The target is ribosomal protein L7Ae/L30e/S12e/Gadd45 from Aminomonas paucivorans, possibly a single domain of it: MEGGPKREERILGCLGILRRMGALVPGQDRVERALRSSGKWLVLFAEDTNGAVLRRLGALAARQGATIRPLKGIDRRLLGERLGLRPVQVLALPADEPLAERLSGWCDEGSDVHEQNQGV

The starting binder is this nanobody: QVQLQESGGGLVQAGGSLRLSCAASGSISNIIAMGWYRQAPGKEREFVAAITRGGDTIYADSVKGRFTISRDNAKNTVYLQMNSLKPEDTAVYYCAVKKRVDGVRLYWGQGTQVTVSS

Modelled complex:
Amino acid sequence: MEGGPKREERILGCLGILRRMGALVPGQDRVERALRSSGKWLVLFAEDTNGAVLRRLGALAARQGATIRPLKGIDRRLLGERLGLRPVQVLALPADEPLAERLSGWCDEGSDVHEQNQGV
Amino acid sequence: QVQLQESGGGLVQAGGSLRLSCAASGSISNIIAMGWYRQAPGKEREFVAAITRGGDTIYADSVKGRFTISRDNAKNTVYLQMNSLKPEDTAVYYCAVKKRVDGVRLYWGQGTQVTVSS
């Protein structure tokens, strides 16, 4: 039996909490509108986000000073299924939401694999 | 626009109880959730509990079974009943309101101190 939830399960569980609170902005059009409004955002991209969508919304997010994180291991179908939505490529939530920092940290854990492979 | 006023904090012995209140006033249209976060010294602000417009309640794992959130819609007031308090619950507790305005916006109260002595 593996100990505690895997990284992806922690992310999806947290997104589920945020979804139930009404704190997620799902989908390309709504995320674009949120980014053009005032406030600071965390933007999450599913692993299989379309390249054109990633470039367009990624550039907008960067211009607006948003934090951007890829959801490694989590594709649009899994996001949709777990959040009670159709498949969704992109999500946003307010950056001052305290759960956003936890999500960012779990997203960053996926990058540590390369450091473990540094060796002889 | 929206104003939040917390009350009910204080000093209590471990095992005791407190009830927090947060009254929302001003621009209260489009509120989709109300809830509580807390921040202990040297730690990040963390989620505690929330109640949605539809009445769904959501709790952090650390408080499930001990804390109960409720709302009086007529008064636009949310309550947090905190039972079986532990020293680890010591923090400033912040009321938060989420509104649907071009996505989601958070609004914060000034906070109320809860101190649980051993």

The site combines a helical stretch (Ile17, Arg20, Met21), the loop after it (Gly22, Ala23), a loop carrying Ser37 and Ser38, and a segment from Pro94 through the acidic Asp96 and Glu97 to Pro98 and Leu99. The nanobody covers it with its three CDRs and part of its framework. Numbering runs sequentially along each chain and follows no antibody scheme. All structures and binding effects here come from computation, and none has been measured.

## Mutant 1: Val104Leu

Val104, in the binder's CDR3, rests against the target's Ala23 and Pro94. What Val104Leu produces is essentially unaltered predicted binding.

Leucine touches the same residues. Both side chains suit this nonpolar spot, and the extra carbon finds no new partner. The starting design remains the best design so far.

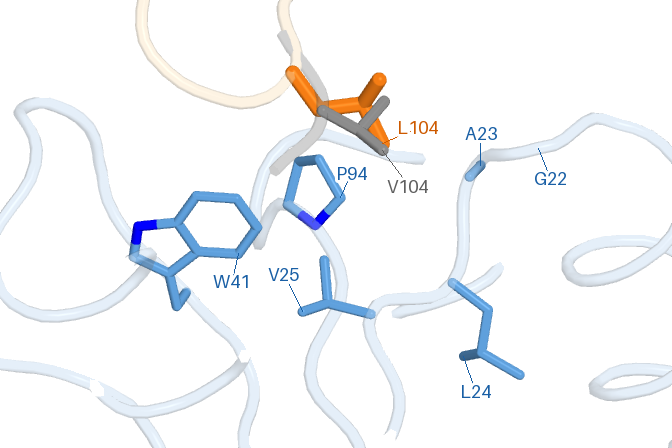
Val104Leu near the target's Ala23, Trp41 and Pro94, with the old side chain in gray, the new one in orange and target residues in blue. Here and below, any dashes link polar atoms that lie close in one sampled model; some don't hold up in repeat predictions, and the text doesn't count them.

## Mutant 2: Lys98Leu

The binder's Lys98, also in CDR3, lies against the target's Ala23 and forms a salt bridge with its Glu97. With Lys98Leu, the predicted outcome for binding is an improvement.

The salt bridge is gone, but leucine nestles against the target's Met21, Gly22 and Ala23. A salt bridge has to repay the cost of stripping water from its charges, so a nonpolar side chain may be the better bargain on this largely nonpolar patch. The swap is carried forward.

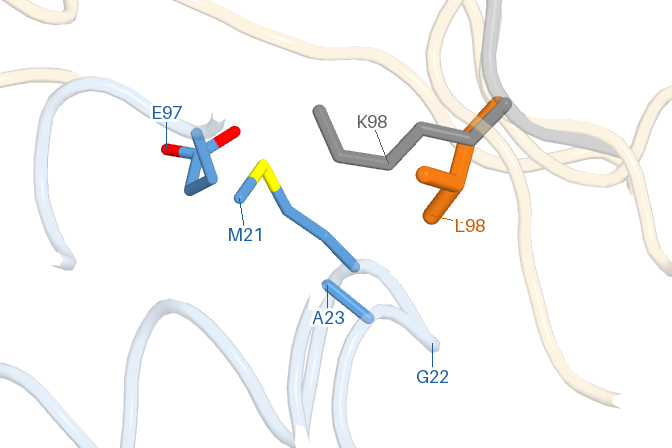
Lys98Leu with the target's Met21, Gly22, Ala23 and Glu97.

## Mutant 3: Ala33Asn

Ala33, in the binder's CDR1, only grazes the target's Met21. Once Ala33Asn is introduced, the modelled interaction strengthens.

Asparagine hydrogen bonds to the backbone of Met21, and the binder's Trp108 gains a hydrogen bond to the target's Asp96. Some packing is lost, as the binder's Phe47 and Ile58 leave Ile17 and its Ala50 leaves Met21. Giving a backbone group a neutral polar partner plausibly outweighs that loss. The best design so far is now Ala33Asn/Lys98Leu.

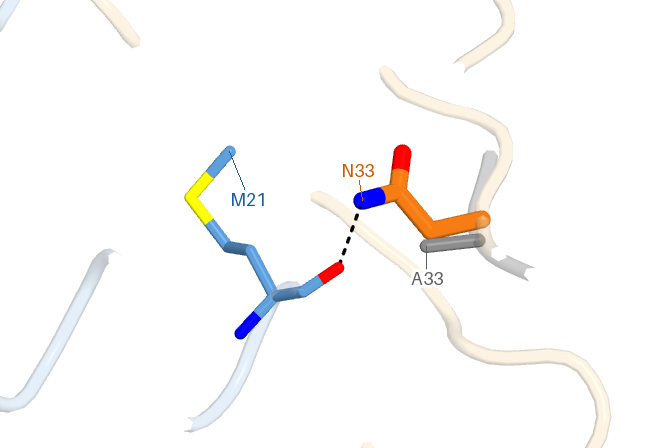
Ala33Asn beside the target's Met21.

## Mutant 4: Leu106Asn

The binder's Leu106, in CDR3, lies against the target's Asp96 and Glu97. What Leu106Asn produces is much weaker predicted binding.

Asparagine does hydrogen bond to Glu97, and the binder's Phe47 regains Ile17, but the packing that leucine supplied disappears. Even acidic residues have nonpolar carbons, and covering them seems to be worth more here than a hydrogen bond that water could equally provide. Leu106 stays.

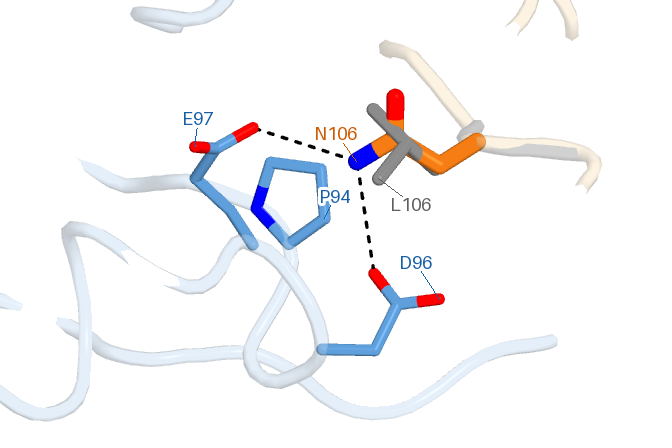
Leu106Asn with the target's Pro94, Asp96 and Glu97.

## Mutant 5: Leu106Glu

The same leucine, still resting on the target's Asp96 and Glu97, now becomes glutamate. The computed outcome for binding is a steep decline.

This mutant cannot be placed on the target with confidence, so there are no new contacts to read. The likely trouble is that it gives up leucine's packing while bringing a negative charge up to an acidic pair. The swap is dropped.

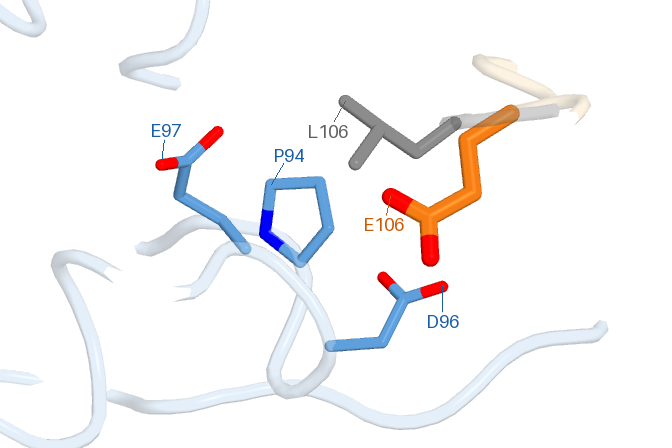
Leu106Glu laid onto the earlier design's pose, near the target's Pro94, Asp96 and Glu97.

## Mutant 6: Val104Leu

In the Ala33Asn/Lys98Leu background, the binder's Val104 touches the target's Trp41 as well as Ala23 and Pro94. Once Val104Leu is introduced here, the predicted interaction strengthens.

Leucine keeps those partners, and the differences appear elsewhere. The binder's Phe47 and Ile58 return to Ile17, its Asp102 trades a backbone hydrogen bond with Ser37 for a bond to the backbone of Ser38, and its Trp108 loses the bond to Asp96.

Leucine may fill the space better now that Trp41 is within reach, though the contacts don't settle the cause. A swap that was neutral earlier can be worth retesting after its surroundings change. The best design so far becomes Ala33Asn/Lys98Leu/Val104Leu.

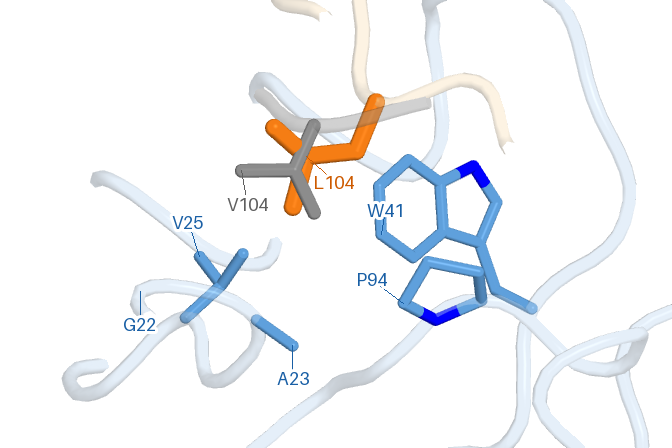
Val104Leu among the target's Ala23, Val25, Trp41 and Pro94.

## Mutant 7: Asp102Met

Asp102, in the binder's CDR3, touches the target's Ser37 and Ser38 and hydrogen bonds to the Ser38 backbone. What Asp102Met produces is weaker modelled binding.

Methionine touches only Ser37, and the binder's Ile58 slips off Ile17. This serine loop offers little to a greasy side chain, and methionine cannot replace aspartate's hydrogen bond, which probably accounts for the decline. Asp102 stays.

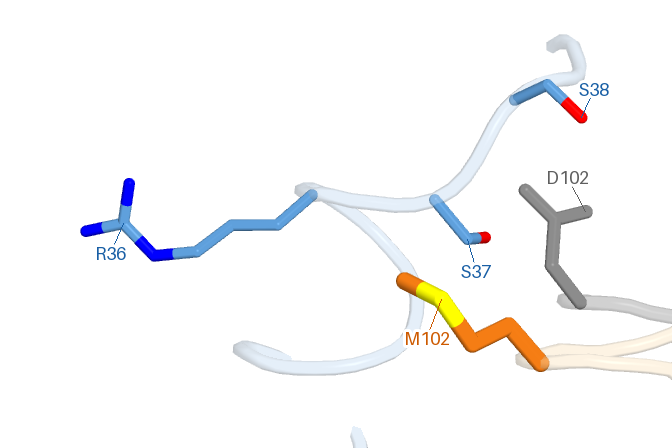
Asp102Met next to the target's Arg36, Ser37 and Ser38.

## Mutant 8: Leu104Phe

The binder's Leu104 sits against the target's Ala23, Trp41 and Pro94. With Leu104Phe, the predicted outcome for binding is no real change.

The ring keeps these contacts and also reaches Val25. Elsewhere the binder's Asn33 picks up packing against Met21, while its Leu106 loses Glu97. The patch apparently has room for an aromatic ring without rewarding it, so leucine is kept.

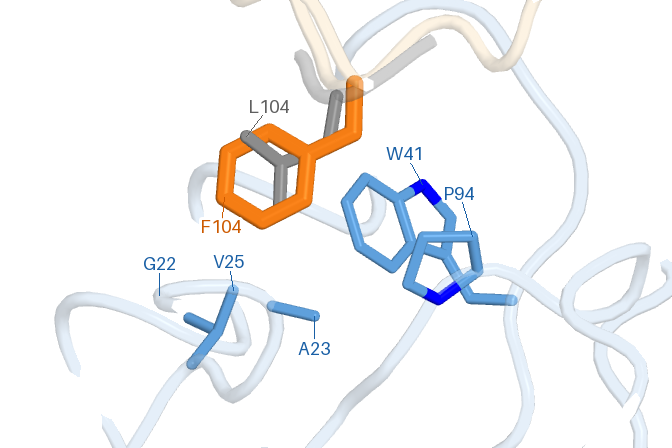
Leu104Phe with the target's Ala23, Val25, Trp41 and Pro94.

## Mutant 9: Leu106Pro

Here the binder's Leu106, which covers the target's Asp96 and Glu97, becomes proline. Once Leu106Pro is introduced, the computed interaction weakens sharply.

Proline holds on to Asp96 alone, and the binder's Ile32 comes away from Gly22. A new salt bridge from the binder's Glu44 to the target's Arg102 does not compensate, nor does a hydrogen bond from the Asp102 backbone to Ser38. Being nonpolar is evidently not enough: proline lacks leucine's reach and may also distort CDR3. The swap is discarded.

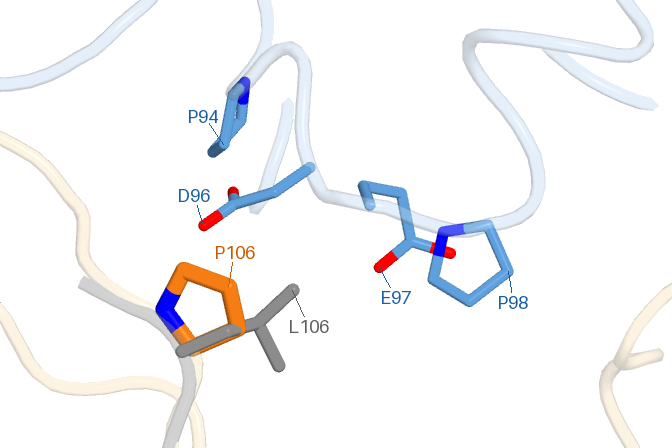
Leu106Pro with the target's Pro94, Asp96, Glu97 and Pro98.

## Mutant 10: Asn33Asp

The binder's Asn33 hydrogen bonds to the backbone of the target's Met21. What Asn33Asp produces is far weaker predicted binding.

No reliable binding arrangement emerges, so any explanation rests on chemistry. Aspartate has nearly the same shape as asparagine but cannot normally donate a hydrogen bond. If the partner is Met21's carbonyl oxygen, the swap replaces a donor with a negative charge that the oxygen repels. Asn33 stays.

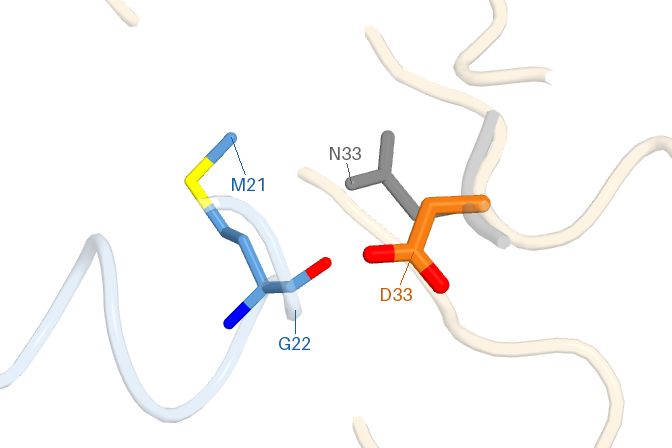
Asn33Asp laid onto the earlier design's pose, beside the target's Met21 and Gly22.

## Mutant 11: Leu104Pro

The binder's Leu104, in contact with the target's Ala23, Trp41 and Pro94, is changed to proline. The modelled outcome for binding is about the same as before.

Proline touches those residues plus Val25. The binder's Trp108 regains its hydrogen bond to Asp96, while Phe47 and Ile58 lose Ile17 and Asp102 loses its bond to the Ser38 backbone.

Those lost contacts arrived with Val104Leu, so they are unlikely to be the whole explanation for that gain, and side-chain size alone cannot be either. The position seems to accept quite different nonpolar shapes. Leucine remains.

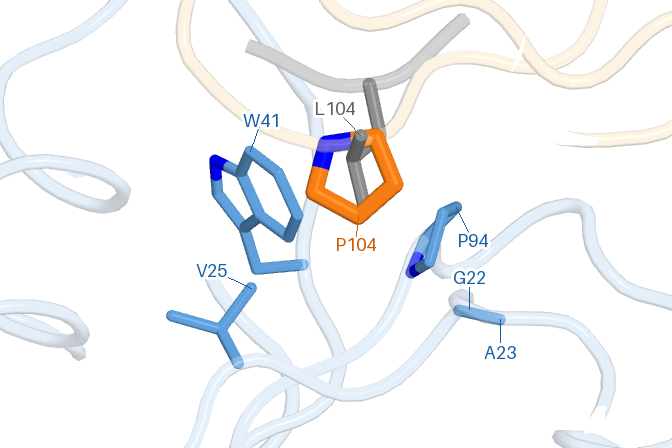
Leu104Pro among the target's Ala23, Val25, Trp41 and Pro94.

## Mutant 12: Leu98Tyr

In the best design so far, the binder's Leu98 has just the target's Ala23 as a steady partner. Once Leu98Tyr is introduced, the predicted interaction persists essentially unaltered.

Tyrosine spreads across Met21, Ala23 and Pro94 and hydrogen bonds to Glu97, while the binder's Asp102 loses its packing against Ser38. The added contacts may only just pay for accommodating a larger side chain. Leu98 is retained.

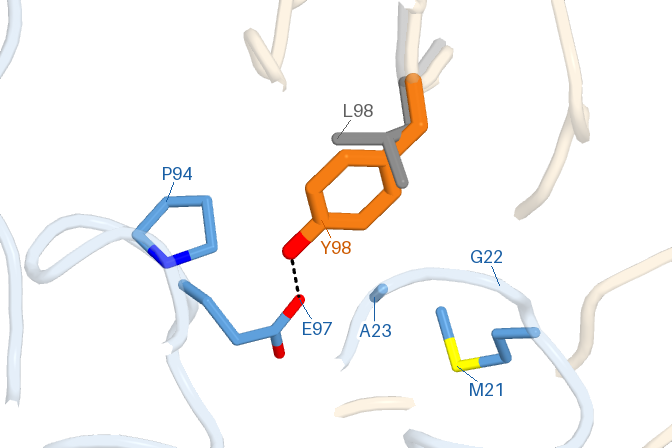
Leu98Tyr with the target's Met21, Ala23, Pro94 and Glu97.

## Mutant 13: Leu98Phe

The binder's Leu98, resting on the target's Ala23, next becomes phenylalanine. What Leu98Phe produces is much weaker computed binding.

The ring touches Met21, Ala23, Pro94 and Glu97. The binder's Asp102 again loses packing against Ser38, though its backbone gains a hydrogen bond to that residue.

Tyrosine differs only by its hydroxyl, which makes the comparison useful. A ring here extends as far as Glu97, and without the hydroxyl it probably shields that charge from water while offering no hydrogen bond in return. The swap is dropped.

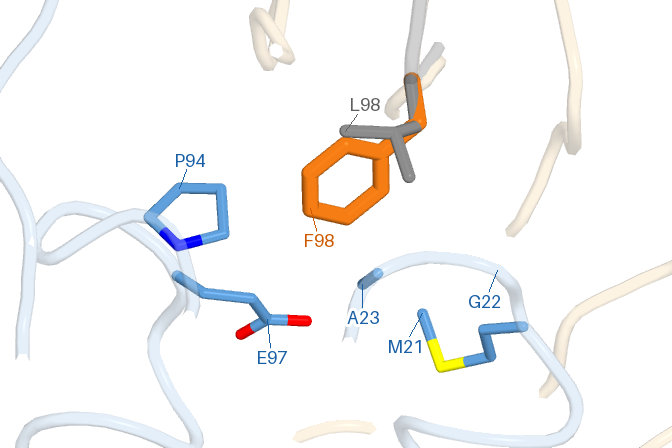
Leu98Phe with the target's Met21, Ala23, Pro94 and Glu97.

## Mutant 14: Gly103Ala

Gly103, in the binder's CDR3, makes only glancing contact with the target's Ser37 and Trp41. With Gly103Ala, the predicted outcome for binding is a decline.

The new methyl group meets Trp41, but neighbouring Asp102 loses its packing against Ser38. Glycine allows backbone angles and close approaches that alanine does not, so the loop may need it to sit properly. Gly103 stays.

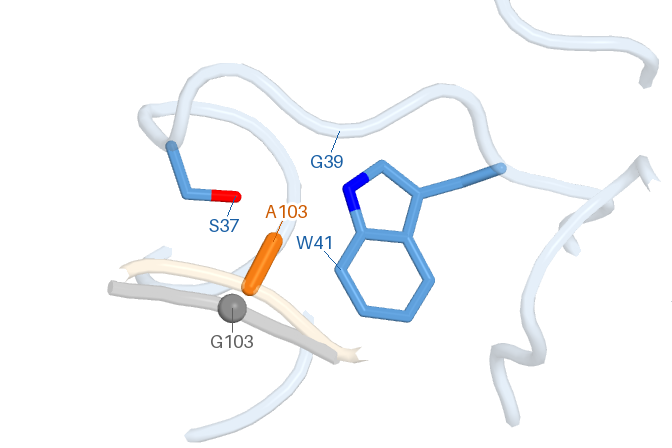
Gly103Ala near the target's Ser37, Gly39 and Trp41.

## Mutant 15: Leu98Gly

This swap removes the side chain of the binder's Leu98, which touches the target's Ala23. Once Leu98Gly is introduced, the modelled interaction weakens greatly.

Glycine makes no lasting contact with the target. It probably leaves a gap over Ala23 and loosens the base of CDR3, which suggests that leucine does more than its modest contact implies. Leucine is kept.

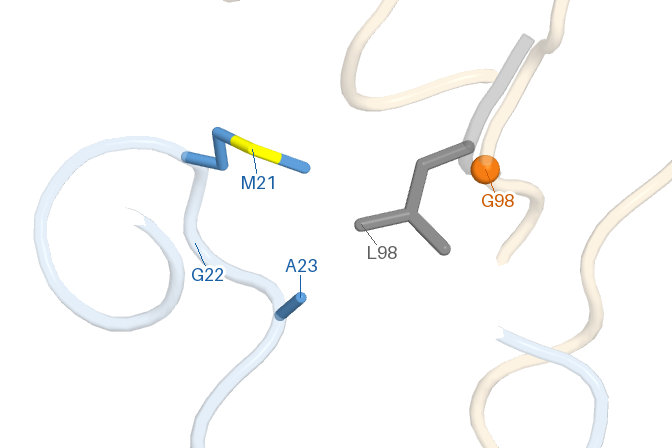
Leu98Gly beside the target's Met21, Gly22 and Ala23.

## Mutant 16: Asn33Val

The binder's Asn33, hydrogen bonded to the target's Met21 backbone, is replaced with valine. What Asn33Val produces is weaker predicted binding.

Valine leans against Met21, but its side chain cannot hydrogen bond. Alanine and valine both trail asparagine, and aspartate trails it by far, so a neutral donor looks like the best fit. The swap is not kept.

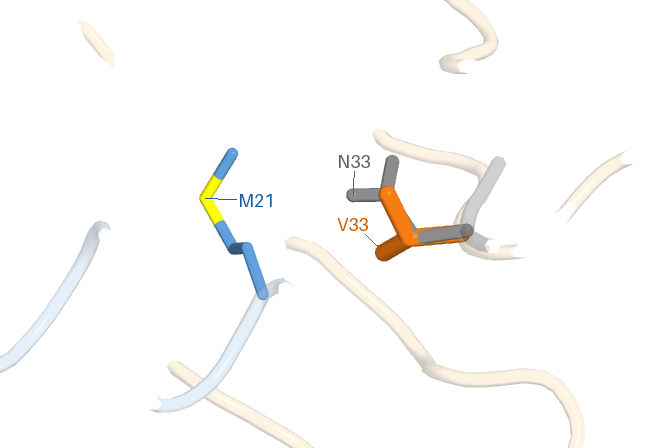
Asn33Val beside the target's Met21.

## Mutant 17: Asp102Leu

The binder's Asp102, which touches the target's Ser37 and Ser38 and bonds to the latter's backbone, becomes leucine. The computed outcome for binding is a decline.

Leucine merely brushes Ser37. As with methionine, a nonpolar side chain gives up the hold on Ser38 and seems to find nothing to replace it. Aspartate remains.

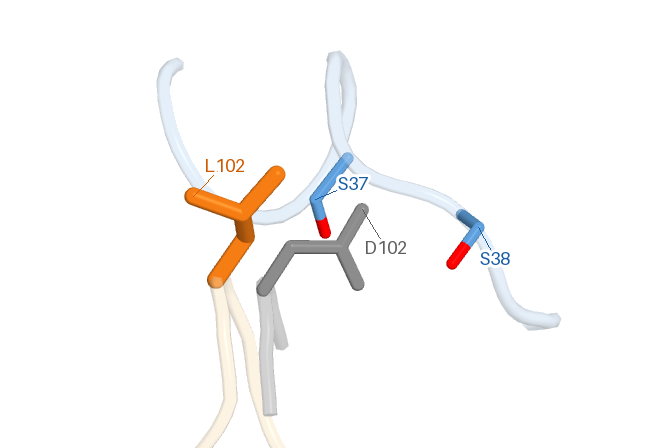
Asp102Leu next to the target's Ser37 and Ser38.

## Mutant 18: Arg105Thr

The binder's Arg105, in CDR3, hydrogen bonded to the target's Ser38 in the starting design but now hardly reaches it. Once Arg105Thr is introduced, the predicted interaction is about the same.

Threonine has no consistent contact with the target, and there was apparently little left to lose. With no gain, Arg105 stays.

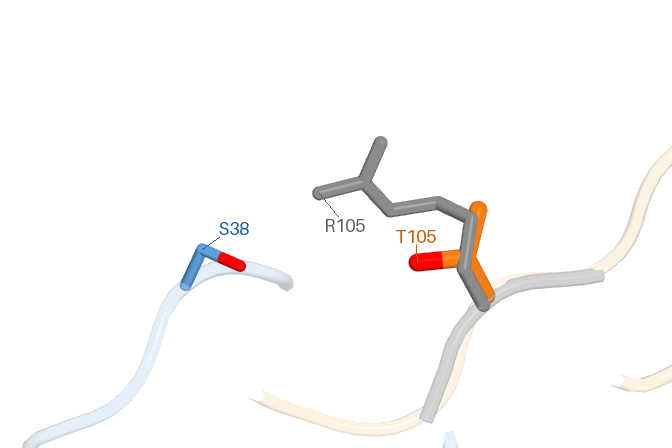
Arg105Thr near the target's Ser38.

## Mutant 19: Ile32Tyr

Ile32, in the binder's CDR1, lies against the target's Gly22. What Ile32Tyr produces is far weaker modelled binding.

Tyrosine still touches Gly22, so the contacts don't explain the drop. The ring may be too bulky for such a close approach to the target's backbone, but that is a guess. Ile32 is retained.

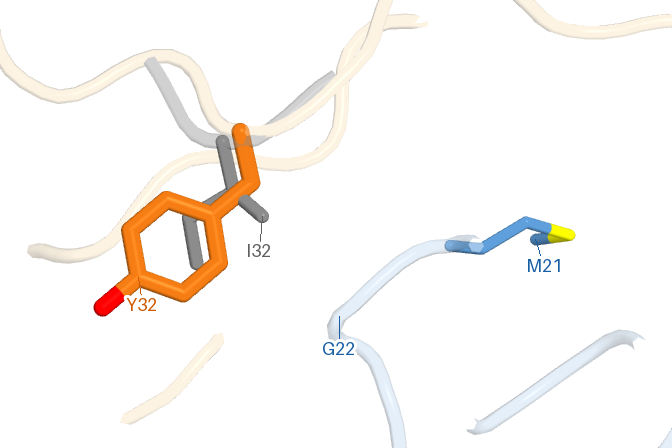
Ile32Tyr with the target's Met21 and Gly22.

## The resulting design

The best design overall is Ala33Asn/Lys98Leu/Val104Leu. It has a confidently modelled interface and is predicted to bind far better than the starting nanobody.

Its sequence is: QVQLQESGGGLVQAGGSLRLSCAASGSISNIINMGWYRQAPGKEREFVAAITRGGDTIYADSVKGRFTISRDNAKNTVYLQMNSLKPEDTAVYYCAVLKRVDGLRLYWGQGTQVTVSS

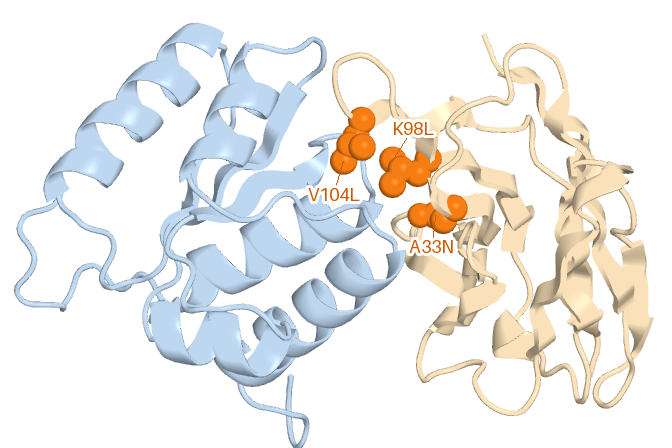
The whole final complex, with the target in pale blue, the binder in pale orange and the side chains that differ from the start as orange spheres.

## What this target wants from a binder

The predictions favor nonpolar packing through the middle of the site. Binder position 98 does well with leucine over the target's Ala23, and tyrosine matches it, probably because it can bond to Glu97. Position 106 prefers leucine across Asp96 and Glu97 to every alternative tried. Position 104 is more forgiving, with leucine, phenylalanine and proline performing alike against Ala23, Trp41 and Pro94, while position 105 seems to contribute little.

Polar side chains are favored where they meet the target's backbone: asparagine at binder position 33 for Met21, and aspartate at 102 for Ser38. Glycine at 103 and isoleucine at 32 are best left in place.

Further support comes from binder residues that were never varied. Phe47 and Ile58 cover Ile17 and Met21, the Thr57 backbone bonds to Arg20, Tyr37 bonds to Glu97, and Tyr37, Arg45 and Trp108 surround Pro98. The binder's Glu44 and Arg100 sit near like charges on the target, Glu101 and Arg30 respectively, and the effect of relieving those is untested.

The predictions argue against acidic residues at binder positions 33 and 106, asparagine or proline at 106, phenylalanine or glycine at 98, greasy side chains at 102 and tyrosine at 32. They also discourage judging a swap by added contacts alone, since a new hydrogen bond or a broader footprint can accompany much weaker predicted binding.